The target is a DUF488 family protein from Acidaminococcus. Its site combines an exposed loop with neighbouring helices, offering backbone groups for hydrogen bonding and a hydrophobic surface bordered by charged side chains. The binder is a nanobody (VHH).

Target sequence: MEIWLRRVYDRTEKGPEERVLVDRLWPRGVKKEAIPTWAKQIAPSRELHDWYKDHDEDFQGFRERYEKELSLNPAVPPFLEFLEEALKKGPVVFLYAKKSREENNALVLRDYVLRALRKEN

Starting nanobody: DVQLVESGGGLVQPGGSLRLSCAASGFTISSHAMGWFRQAPGKEREFIGAIEIGPGGTWYAYSEKGRFTISRDNSKNTLYLQMNSLRPEDTAVYYCAASWFFSTRPIFSPYWGQGTLVTVSS

This is the structural model for those sequences.
Amino acid sequence: MEIWLRRVYDRTEKGPEERVLVDRLWPRGVKKEAIPTWAKQIAPSRELHDWYKDHDEDFQGFRERYEKELSLNPAVPPFLEFLEEALKKGPVVFLYAKKSREENNALVLRDYVLRALRKEN
Amino acid sequence: DVQLVESGGGLVQPGGSLRLSCAASGFTISSHAMGWFRQAPGKEREFIGAIEIGPGGTWYAYSEKGRFTISRDNSKNTLYLQMNSLRPEDTAVYYCAASWFFSTRPIFSPYWGQGTLVTVSS
């Protein structure tokens, strides 16, 4: 199972991967047709997004809060089902807008869902 | 118990208009991504357009731009598709769909209505 992380603004060749936007907000300047799937309901809450803007040095605190949100989020089970189906056809790419490639919501989400999918198997 | 029921289809002449409705029950439409798809005979189901959760706006397939408008009425729990300047190529069964998140790919939408037939013919 391969889930890749890619900034939505990176130039990439089209491939067989299913591209999924995992941010709460649509990225500025990106046409709606460019991204086939938007998992808005899985993204960090507005409150957590705003909290992290004020605490951007505390990625561990962000991770703990986002994982807590995910653990209570009723959209996670159907998102896992979506991922299982998409991963049968090829890789999945989580798209995100934050500049940091090492400290972002998509990385937390990938780690979370990979653990959930492996436990189900 | 989630249900989506489309209505408003029928026979219409080229250049005409139709308004399709999708009445939802078992959930509140404002809590889901909602969309319209269609399937012409012998073709795969294709994306027409969608409306996102909350105030986020609408998306449309390129081919429908300017002719079709998606709207919803939360007080009636109903999604609409206004179709204008209809052409014979628009003949299809039209489906309403709902999902926890939006995708232009029909295989990823878990809730579908039974469809309503639109025939555009002289």
């Amino acid at each position: 199972m391969e889930i890749w992380l890619r900034r939505v603004y990176d130039r990439t060749e089209k491939g067989p991967e299913e591209r999924v936007l995992v941010d709460r907000l649509w990225p500025r300047g990106v046409k709606k047709e460019a991204i086939p799937t938007w998992a808005k309901q899985i993204a960090p809450s507005r409150e957590l997004h705003d909290w992290y803007k004020d605490h951007d040095e505390d990625f561990q605190g962000f991770r703990e809060r986002y994982e807590k949100e995910l653990s209570l989020n009723p959209a996670v089970p159907p998102f896992l089902e979506f991922l299982e189906e998409a991963l049968k056809k090829g890789p999945v790419v989580f798209l995100y807008a934050k500049k940091s490639r090492e400290e972002n919501n998509a990385l937390v989400l990938r780690d979370y869902v990979l653990r959930a999918l492996r436990k189900e198997n | 118990d989630v249900q989506l029921v489309e209505s408003g289809g029928g026979l219409v002449q080229p250049g005409g208009s139709l308004r399709l409705s999708c009445a939802a029950s078992g959930f509140t439409i404002s809590s889901h991504a909602m969309g319209w798809f269609r399937q012409a005979p012998g073709k795969e189901r294709e994306f027409i357009g969608a409306i996102e959760i909350g105030p986020g706006g609408t998306w449309y397939a390129y081919s429908e731009k300017g002719r079709f408008t998606i709207s919803r009425d939360n007080s009636k729990n109903t999604l609409y598709l206004q179709m204008n300047s209809l052409r014979p190529e628009d003949t299809a069964v039209y489906y309403c769909a709902a999902s926890w998140f939006f995708s232009t790919r029909p295989i990823f939408s878990p809730y579908w209505g039974q469809g309503t037939l639109v025939t555009v013919s002289s």

All structures and binding effects here are computed, and none is measured. Residues are numbered sequentially along each chain, without an antibody numbering scheme.

In the starting model, the binder's CDR3 loop supplies most of the interface. Its Trp100, Phe101 and Phe108 rest against the target's helical surface, its Phe102 and Thr104 pair with the target's backbone at Trp38 and Pro36, and its Arg105 forms a salt bridge with target Glu18. From CDR2, Ile53 meets target Gln41, while Trp59 lies against target Lys32 and Trp38. Each candidate is made from the best design so far and compared with it, and only swaps from a candidate that ranks higher are carried forward.

Hypothetically, would F101W with F102S make this nanobody worse at binding the target or better?

Result: Worse, by prediction. The binder's Phe101 sits among target Thr37, Ala39, Phe79 and Phe82, and its Phe102 pairs backbones with target Trp38. The candidate has no reliable modelled placement. Tryptophan may be too bulky for that hollow, but the serine could also be responsible.

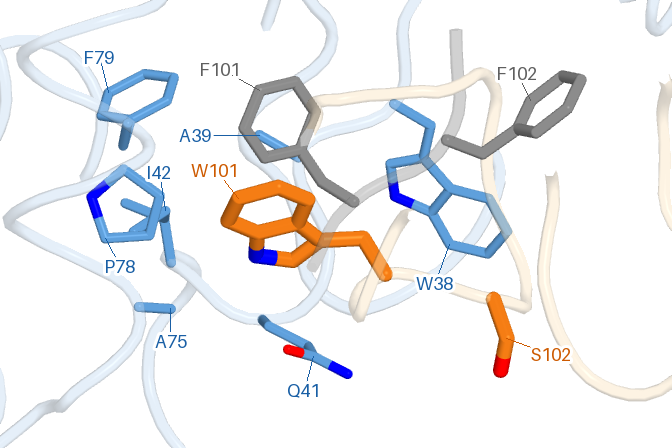
F101W and F102S near target Trp38, Ala39 and Phe79, with old side chains in gray, new ones in orange and target residues in blue. Each close-up shows one of several predicted models, with close polar atoms joined by dashes; some don't hold up in repeat predictions, and the text doesn't count them.

Tighter or looser predicted binding after R105K?

Result: Neither, really, so the starting design stays. Like arginine, the binder's Lys105 lies against target Glu18 and Pro36 and forms the salt bridge to Glu18. Binder Phe102 also picks up contact with target Trp38. Either long, positive side chain seems to serve at 105.

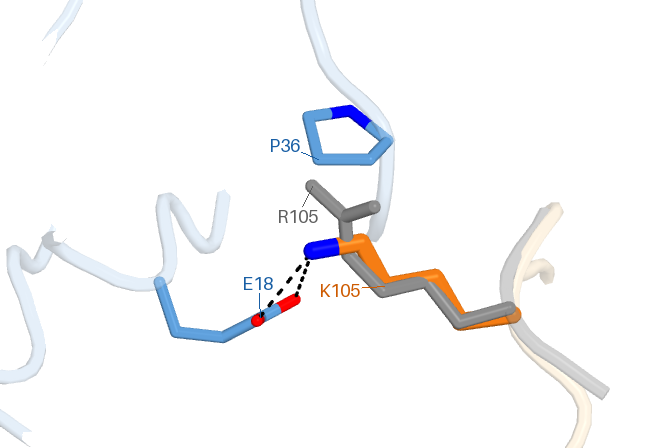
R105K beside target Glu18 and Pro36.

What happens to modelled binding when the binder carries F102M and I107D?

Result: Binding is predicted to improve, and this becomes the best design so far. Binder Met102 keeps the backbone hydrogen bond to target Trp38. Binder Ile107 only grazes target Lys89, whereas Asp107 forms a salt bridge with it. That charge pair is a tempting explanation, but this candidate alone cannot separate the swaps.

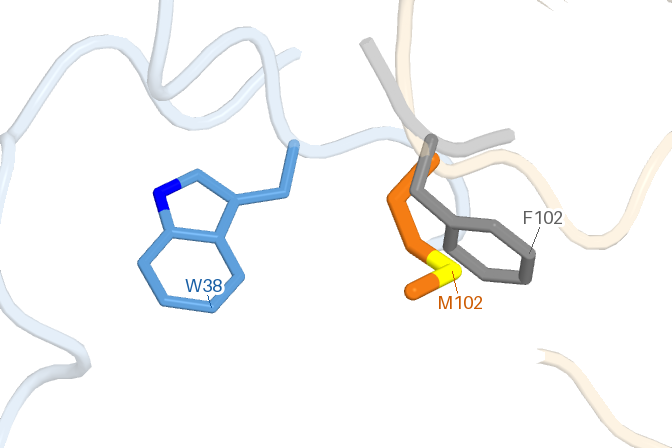
F102M beside target Trp38.

Should F101Y and R105S go into an affinity-maturation round?

Result: No; they are predicted to undermine binding severely. In the best design so far, Phe101 contacts target Ala39, Gln41, Ala75, Pro78 and Phe79, and Arg105 pairs with target Glu18. The candidate finds no convincing fit. Burying a hydroxyl in mostly nonpolar surroundings and removing a salt bridge are both plausible costs.

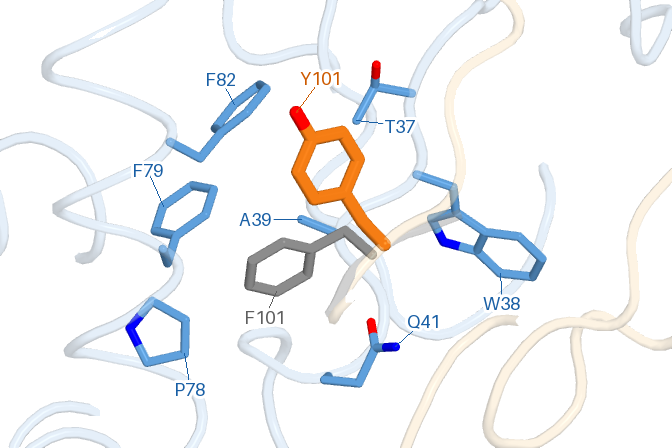
F101Y, laid onto the earlier design's pose, among target Thr37, Ala39, Phe79 and Phe82.

Relative to the best design so far, would I53R with R105H be expected to raise or lower binding?

Result: Lower it, most likely, and by a lot. Beforehand, binder Ile53 rests on target Gln41 and binder Arg105 reaches target Glu18 and Pro36. Afterwards, the modelled arrangement is too uncertain to read. Histidine is shorter than arginine and mostly neutral, which may cost the charge pair, while a long, charged residue at 53 may fit poorly.

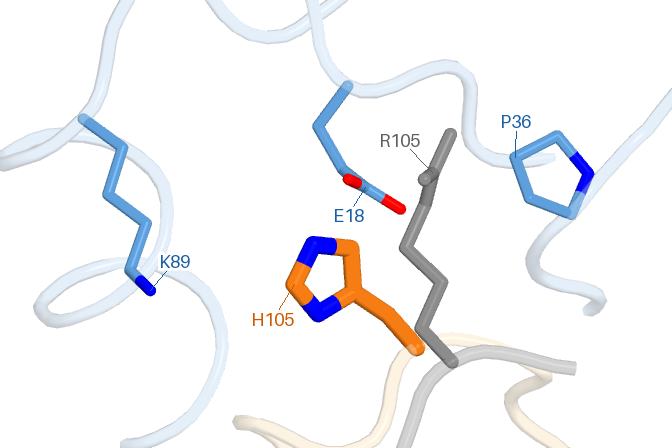
R105H near target Glu18, Pro36 and Lys89.

Hypothetically, would W59D make the nanobody a worse binder or a better one?

Result: Far worse, in the prediction. Binder Trp59 spreads its rings against target Trp26, Lys32 and Trp38, and with aspartate there the complex cannot be placed reliably. This swap comes alone, so the loss belongs to position 59. A small, charged group presumably cannot replace that broad aromatic surface, even with a lysine nearby.

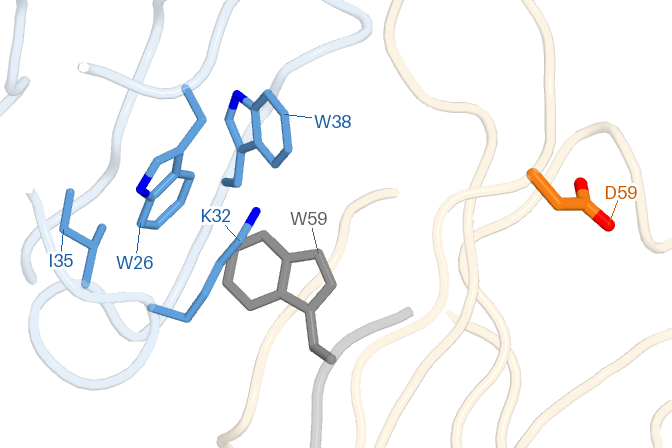
W59D, laid onto the earlier design's pose, near target Trp26, Lys32, Ile35 and Trp38.

Is binding modelled as tighter or looser after W100Y and M102F?

Result: Looser, as modelled. Binder Tyr100 preserves the backbone hydrogen bond to target Gln41 and the contact with target Pro78, and binder Phe102 still pairs with target Trp38. Nearby, binder Phe101 trades target Pro78 for Thr37, and binder Thr104 gains a hydrogen bond to the backbone of target Pro36. These small shifts do not explain the decline.

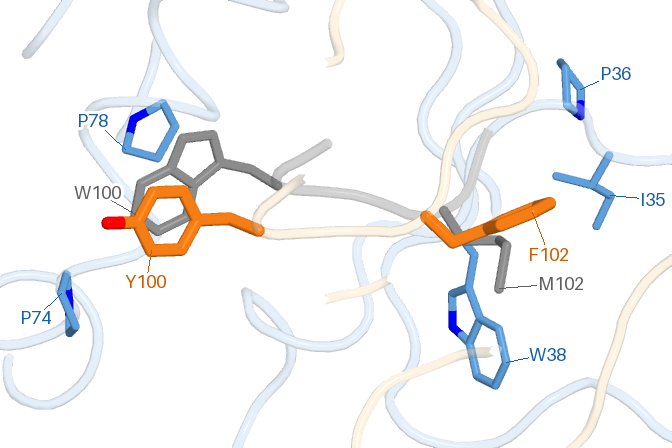
W100Y and M102F with target Pro36, Trp38, Pro74 and Pro78.

What happens to predicted binding when the binder carries W100M and F108I?

Result: It is expected to deteriorate sharply. Binder Trp100 normally leans on target Pro78, and binder Phe108 on target Glu18, Phe82 and Ala86. With both aromatic side chains replaced, no dependable complex emerges. Lost packing is a reasonable guess, though neither swap can be singled out.

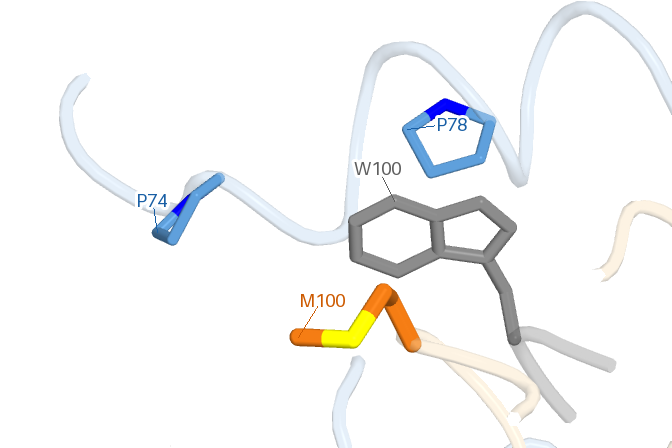
W100M beside target Pro74 and Pro78.

Should D107I go into an affinity-maturation round?

Result: Yes; it boosts predicted binding and is carried forward. The salt bridge to target Lys89 gives way to packing of binder Ile107 against target Glu85, Ala86 and Lys89. Among other shifts, binder Thr104 gains a hydrogen bond to target Pro36, and binder Pro110 meets target Phe82. Charged residues have nonpolar stems, and covering them may be worth more than an exposed charge pair.

The design now differs from the start only by F102M, which points to methionine as the source of the earlier gain, although its unchanged backbone bond does not show why.

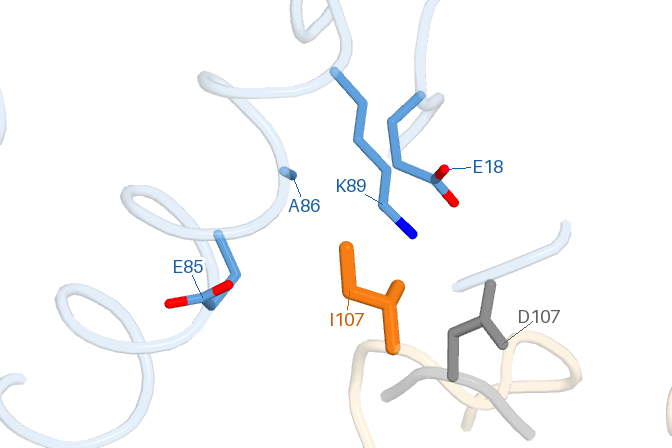
D107I near target Glu85, Ala86 and Lys89.

Would S109Y with P110T be expected to raise or lower binding relative to the best design so far?

Result: Raise it greatly, by prediction, and both swaps are kept. Binder residue 109 only brushes target Phe82 before and after, and Thr110 touches that ring less than Pro110 does. Meanwhile, binder Phe101 gains contact with target Phe82, and binder Trp100 loses its backbone bond to target Gln41. The direct contacts do not account for so large a gain; a change in how CDR3 settles is one possibility.

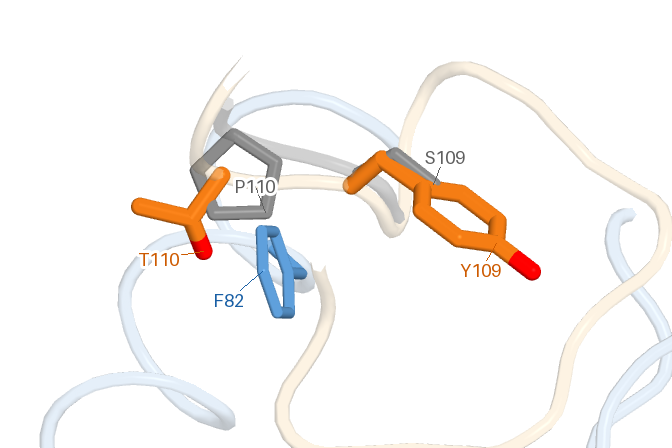
S109Y and P110T beside target Phe82.

Hypothetically, would W100F with R105H make binding worse or better?

Result: Much worse, as computed. Binder Phe100 still meets target Pro74, Ala75 and Pro78, though with a smaller ring. Binder His105 touches target Glu18 and Pro36, but a hydrogen bond replaces the salt bridge. The binder's Trp59, Phe101 and Ile107 also lose some packing. Lost charge would fit the other results at 105, but the smaller aromatic may contribute too.

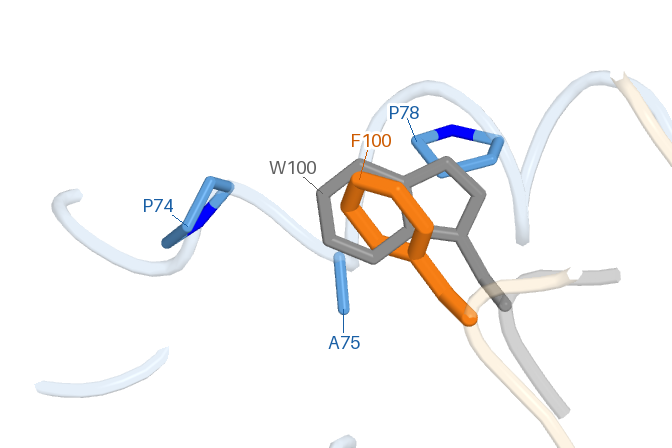
W100F beside target Pro74, Ala75 and Pro78.

Tighter or looser predicted binding after I107A?

Result: Far looser, in the model. Binder Ile107 covers target Glu85, Ala86 and Lys89, while alanine makes no lasting contact. Binder Phe101 also loses target Phe82, and gains elsewhere, including a salt bridge from binder Glu52 to target Lys40, do not compensate. Position 107 seems to need enough length to reach the helix.

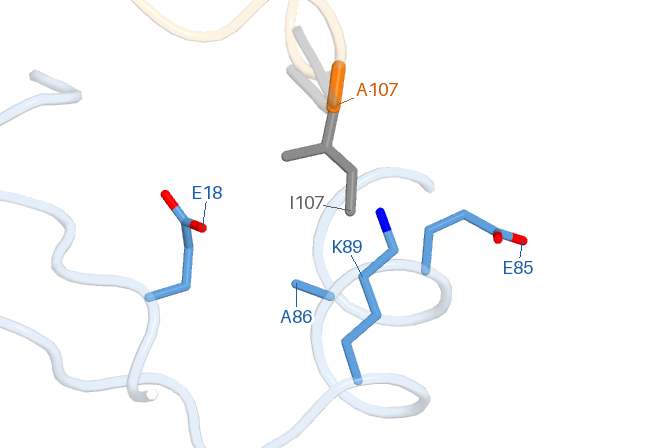
I107A near target Glu85, Ala86 and Lys89.

What happens to modelled binding with S99G and I107V?

Result: It is predicted to deteriorate steeply. Binder residue 99 has no persistent target contact as serine or glycine, and Val107 loses isoleucine's hold on target Glu85, Ala86 and Lys89. Binder Phe101 again parts from target Phe82. The resemblance to alanine suggests that even valine is too short, though glycine could also make the loop more floppy.

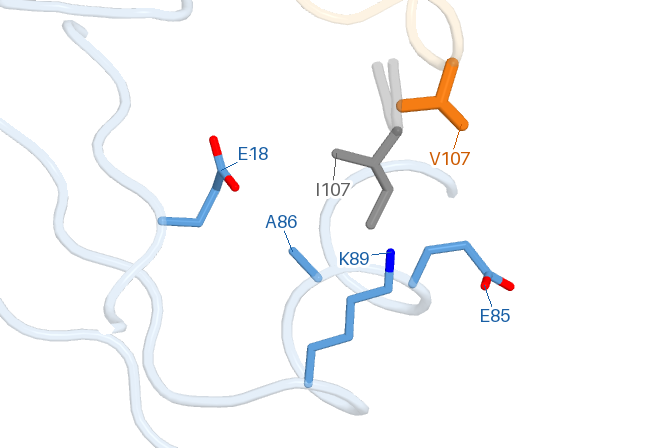
I107V near target Glu85, Ala86 and Lys89.

Should F108A go into an affinity-maturation round?

Result: Yes; it is predicted to boost binding, and the swap is kept. Binder Phe108 touches target Glu18, Val20, Thr37 and Phe82, while alanine retains only Phe82. However, binder Phe101 moves from target Gln41 and Ala75 toward Thr37, binder Ile107 reaches target Phe82, and binder Glu52 forms a salt bridge with target Lys32. Removing the ring may let its neighbours seat better, so a side chain rich in contacts is not necessarily helpful.

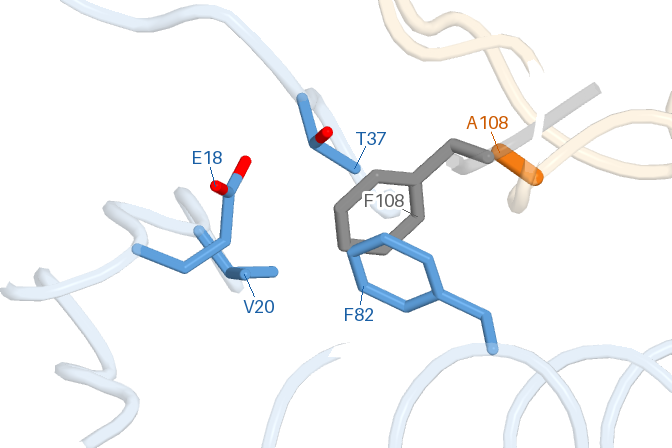
F108A among target Glu18, Val20, Thr37 and Phe82.

Against the best design so far, would S103Y with T110M be expected to raise or lower binding?

Result: Lower it substantially, by prediction. Binder Ser103 nestles against target Thr37 and hydrogen-bonds to it, while binder Thr110 only skims target Pro78. The candidate has no trustworthy placement. Tyrosine may crowd the space that serine fits, but methionine's share is unknown.

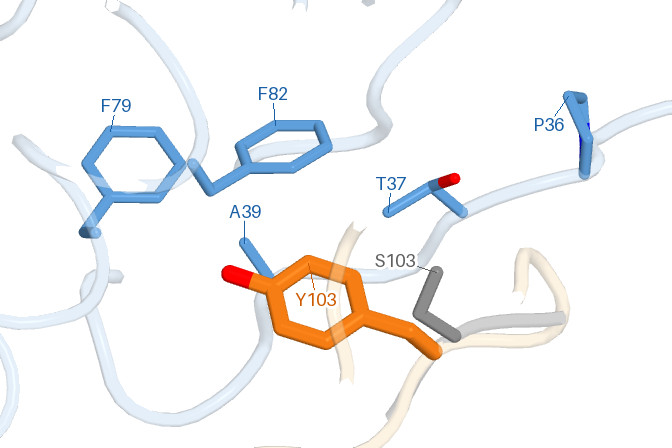
S103Y near target Pro36, Thr37, Ala39 and Phe82.

Hypothetically, would W59F with T104W leave the nanobody worse at binding or better?

Result: Worse, according to the model. Binder Phe59 keeps target Lys32 and meets Glu33, but loses the target's Trp26 and Trp38. Binder Trp104 retains backbone pairing with target Pro36 but lacks threonine's additional hydrogen bond to it. The salt bridge from binder Glu52 to target Lys32 also disappears. Either swap could account for the decline.

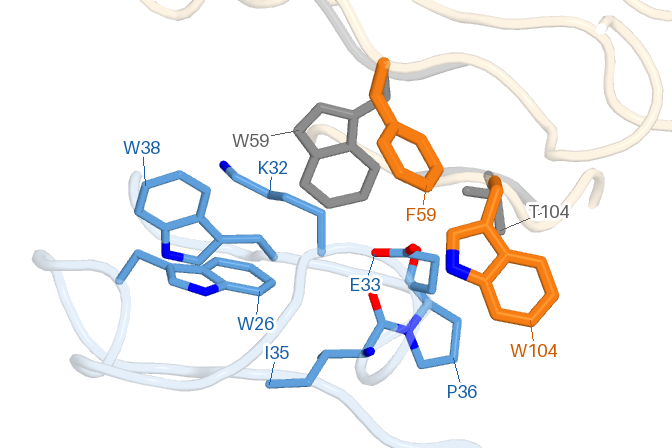
W59F and T104W with target Trp26, Lys32, Glu33, Pro36 and Trp38.

Is tighter or looser binding expected after E52R and S103I?

Result: Much looser binding is expected. Binder Glu52 pairs with target Lys32, and binder Ser103 hydrogen-bonds to target Thr37; after the swaps, the model cannot settle on a complex. Arginine may repel the lysine, and isoleucine adds bulk while removing a hydroxyl, so both are suspects.

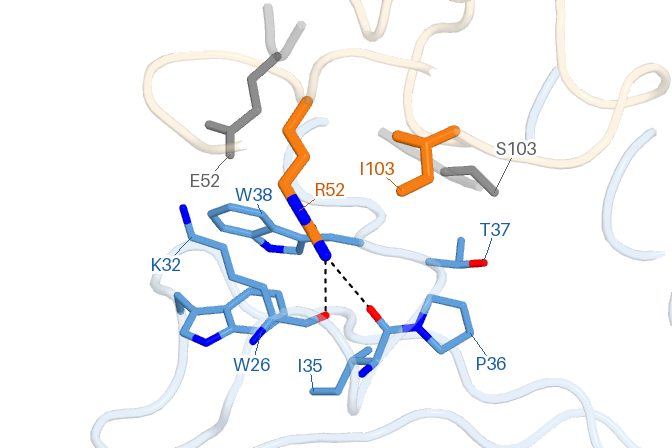
E52R and S103I near target Lys32, Pro36, Thr37 and Trp38.

The best design overall carries F102M, F108A, S109Y and P110T. Its predicted binding is far better than the start's, and its interface is modelled with confidence.

Final nanobody: DVQLVESGGGLVQPGGSLRLSCAASGFTISSHAMGWFRQAPGKEREFIGAIEIGPGGTWYAYSEKGRFTISRDNSKNTLYLQMNSLRPEDTAVYYCAASWFMSTRPIAYTYWGQGTLVTVSS

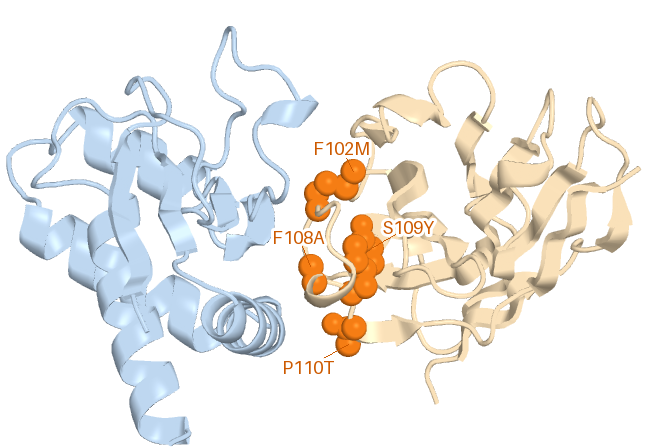
The whole final complex, with the target in pale blue, the binder in pale orange and side chains that differ from the start as orange spheres.

Against this target, the predictions favor a CDR3 that pairs with the loop's backbone while covering the adjacent helix. Binder Met102 and Thr104 bond to target Trp38 and Pro36, and the small, polar Ser103 between them bonds to target Thr37. Binder Phe101 lies among target Thr37, Ala39, Phe79 and Phe82, binder Trp100 covers target Pro74, Ala75 and Pro78, and arginine or lysine at binder position 105 pairs with target Glu18. In CDR2, the favored Trp59 rests on target Trp26, Lys32 and Trp38, supported by acidic Glu52 opposite target Lys32 and nonpolar Ile53 against target Gln41.

The clearest predicted preferences in the binder are tryptophan over aspartate at 59, methionine over phenylalanine at 102, isoleucine over alanine or aspartate at 107, and alanine over phenylalanine at 108. Its Tyr109 and Thr110 are favored as a pair despite little direct contact. With less certainty, because those swaps come in pairs, the predictions advise against shrinking 100, enlarging 101, 103 or 104, removing the positive charge at 105, or placing arginine at 52 or 53.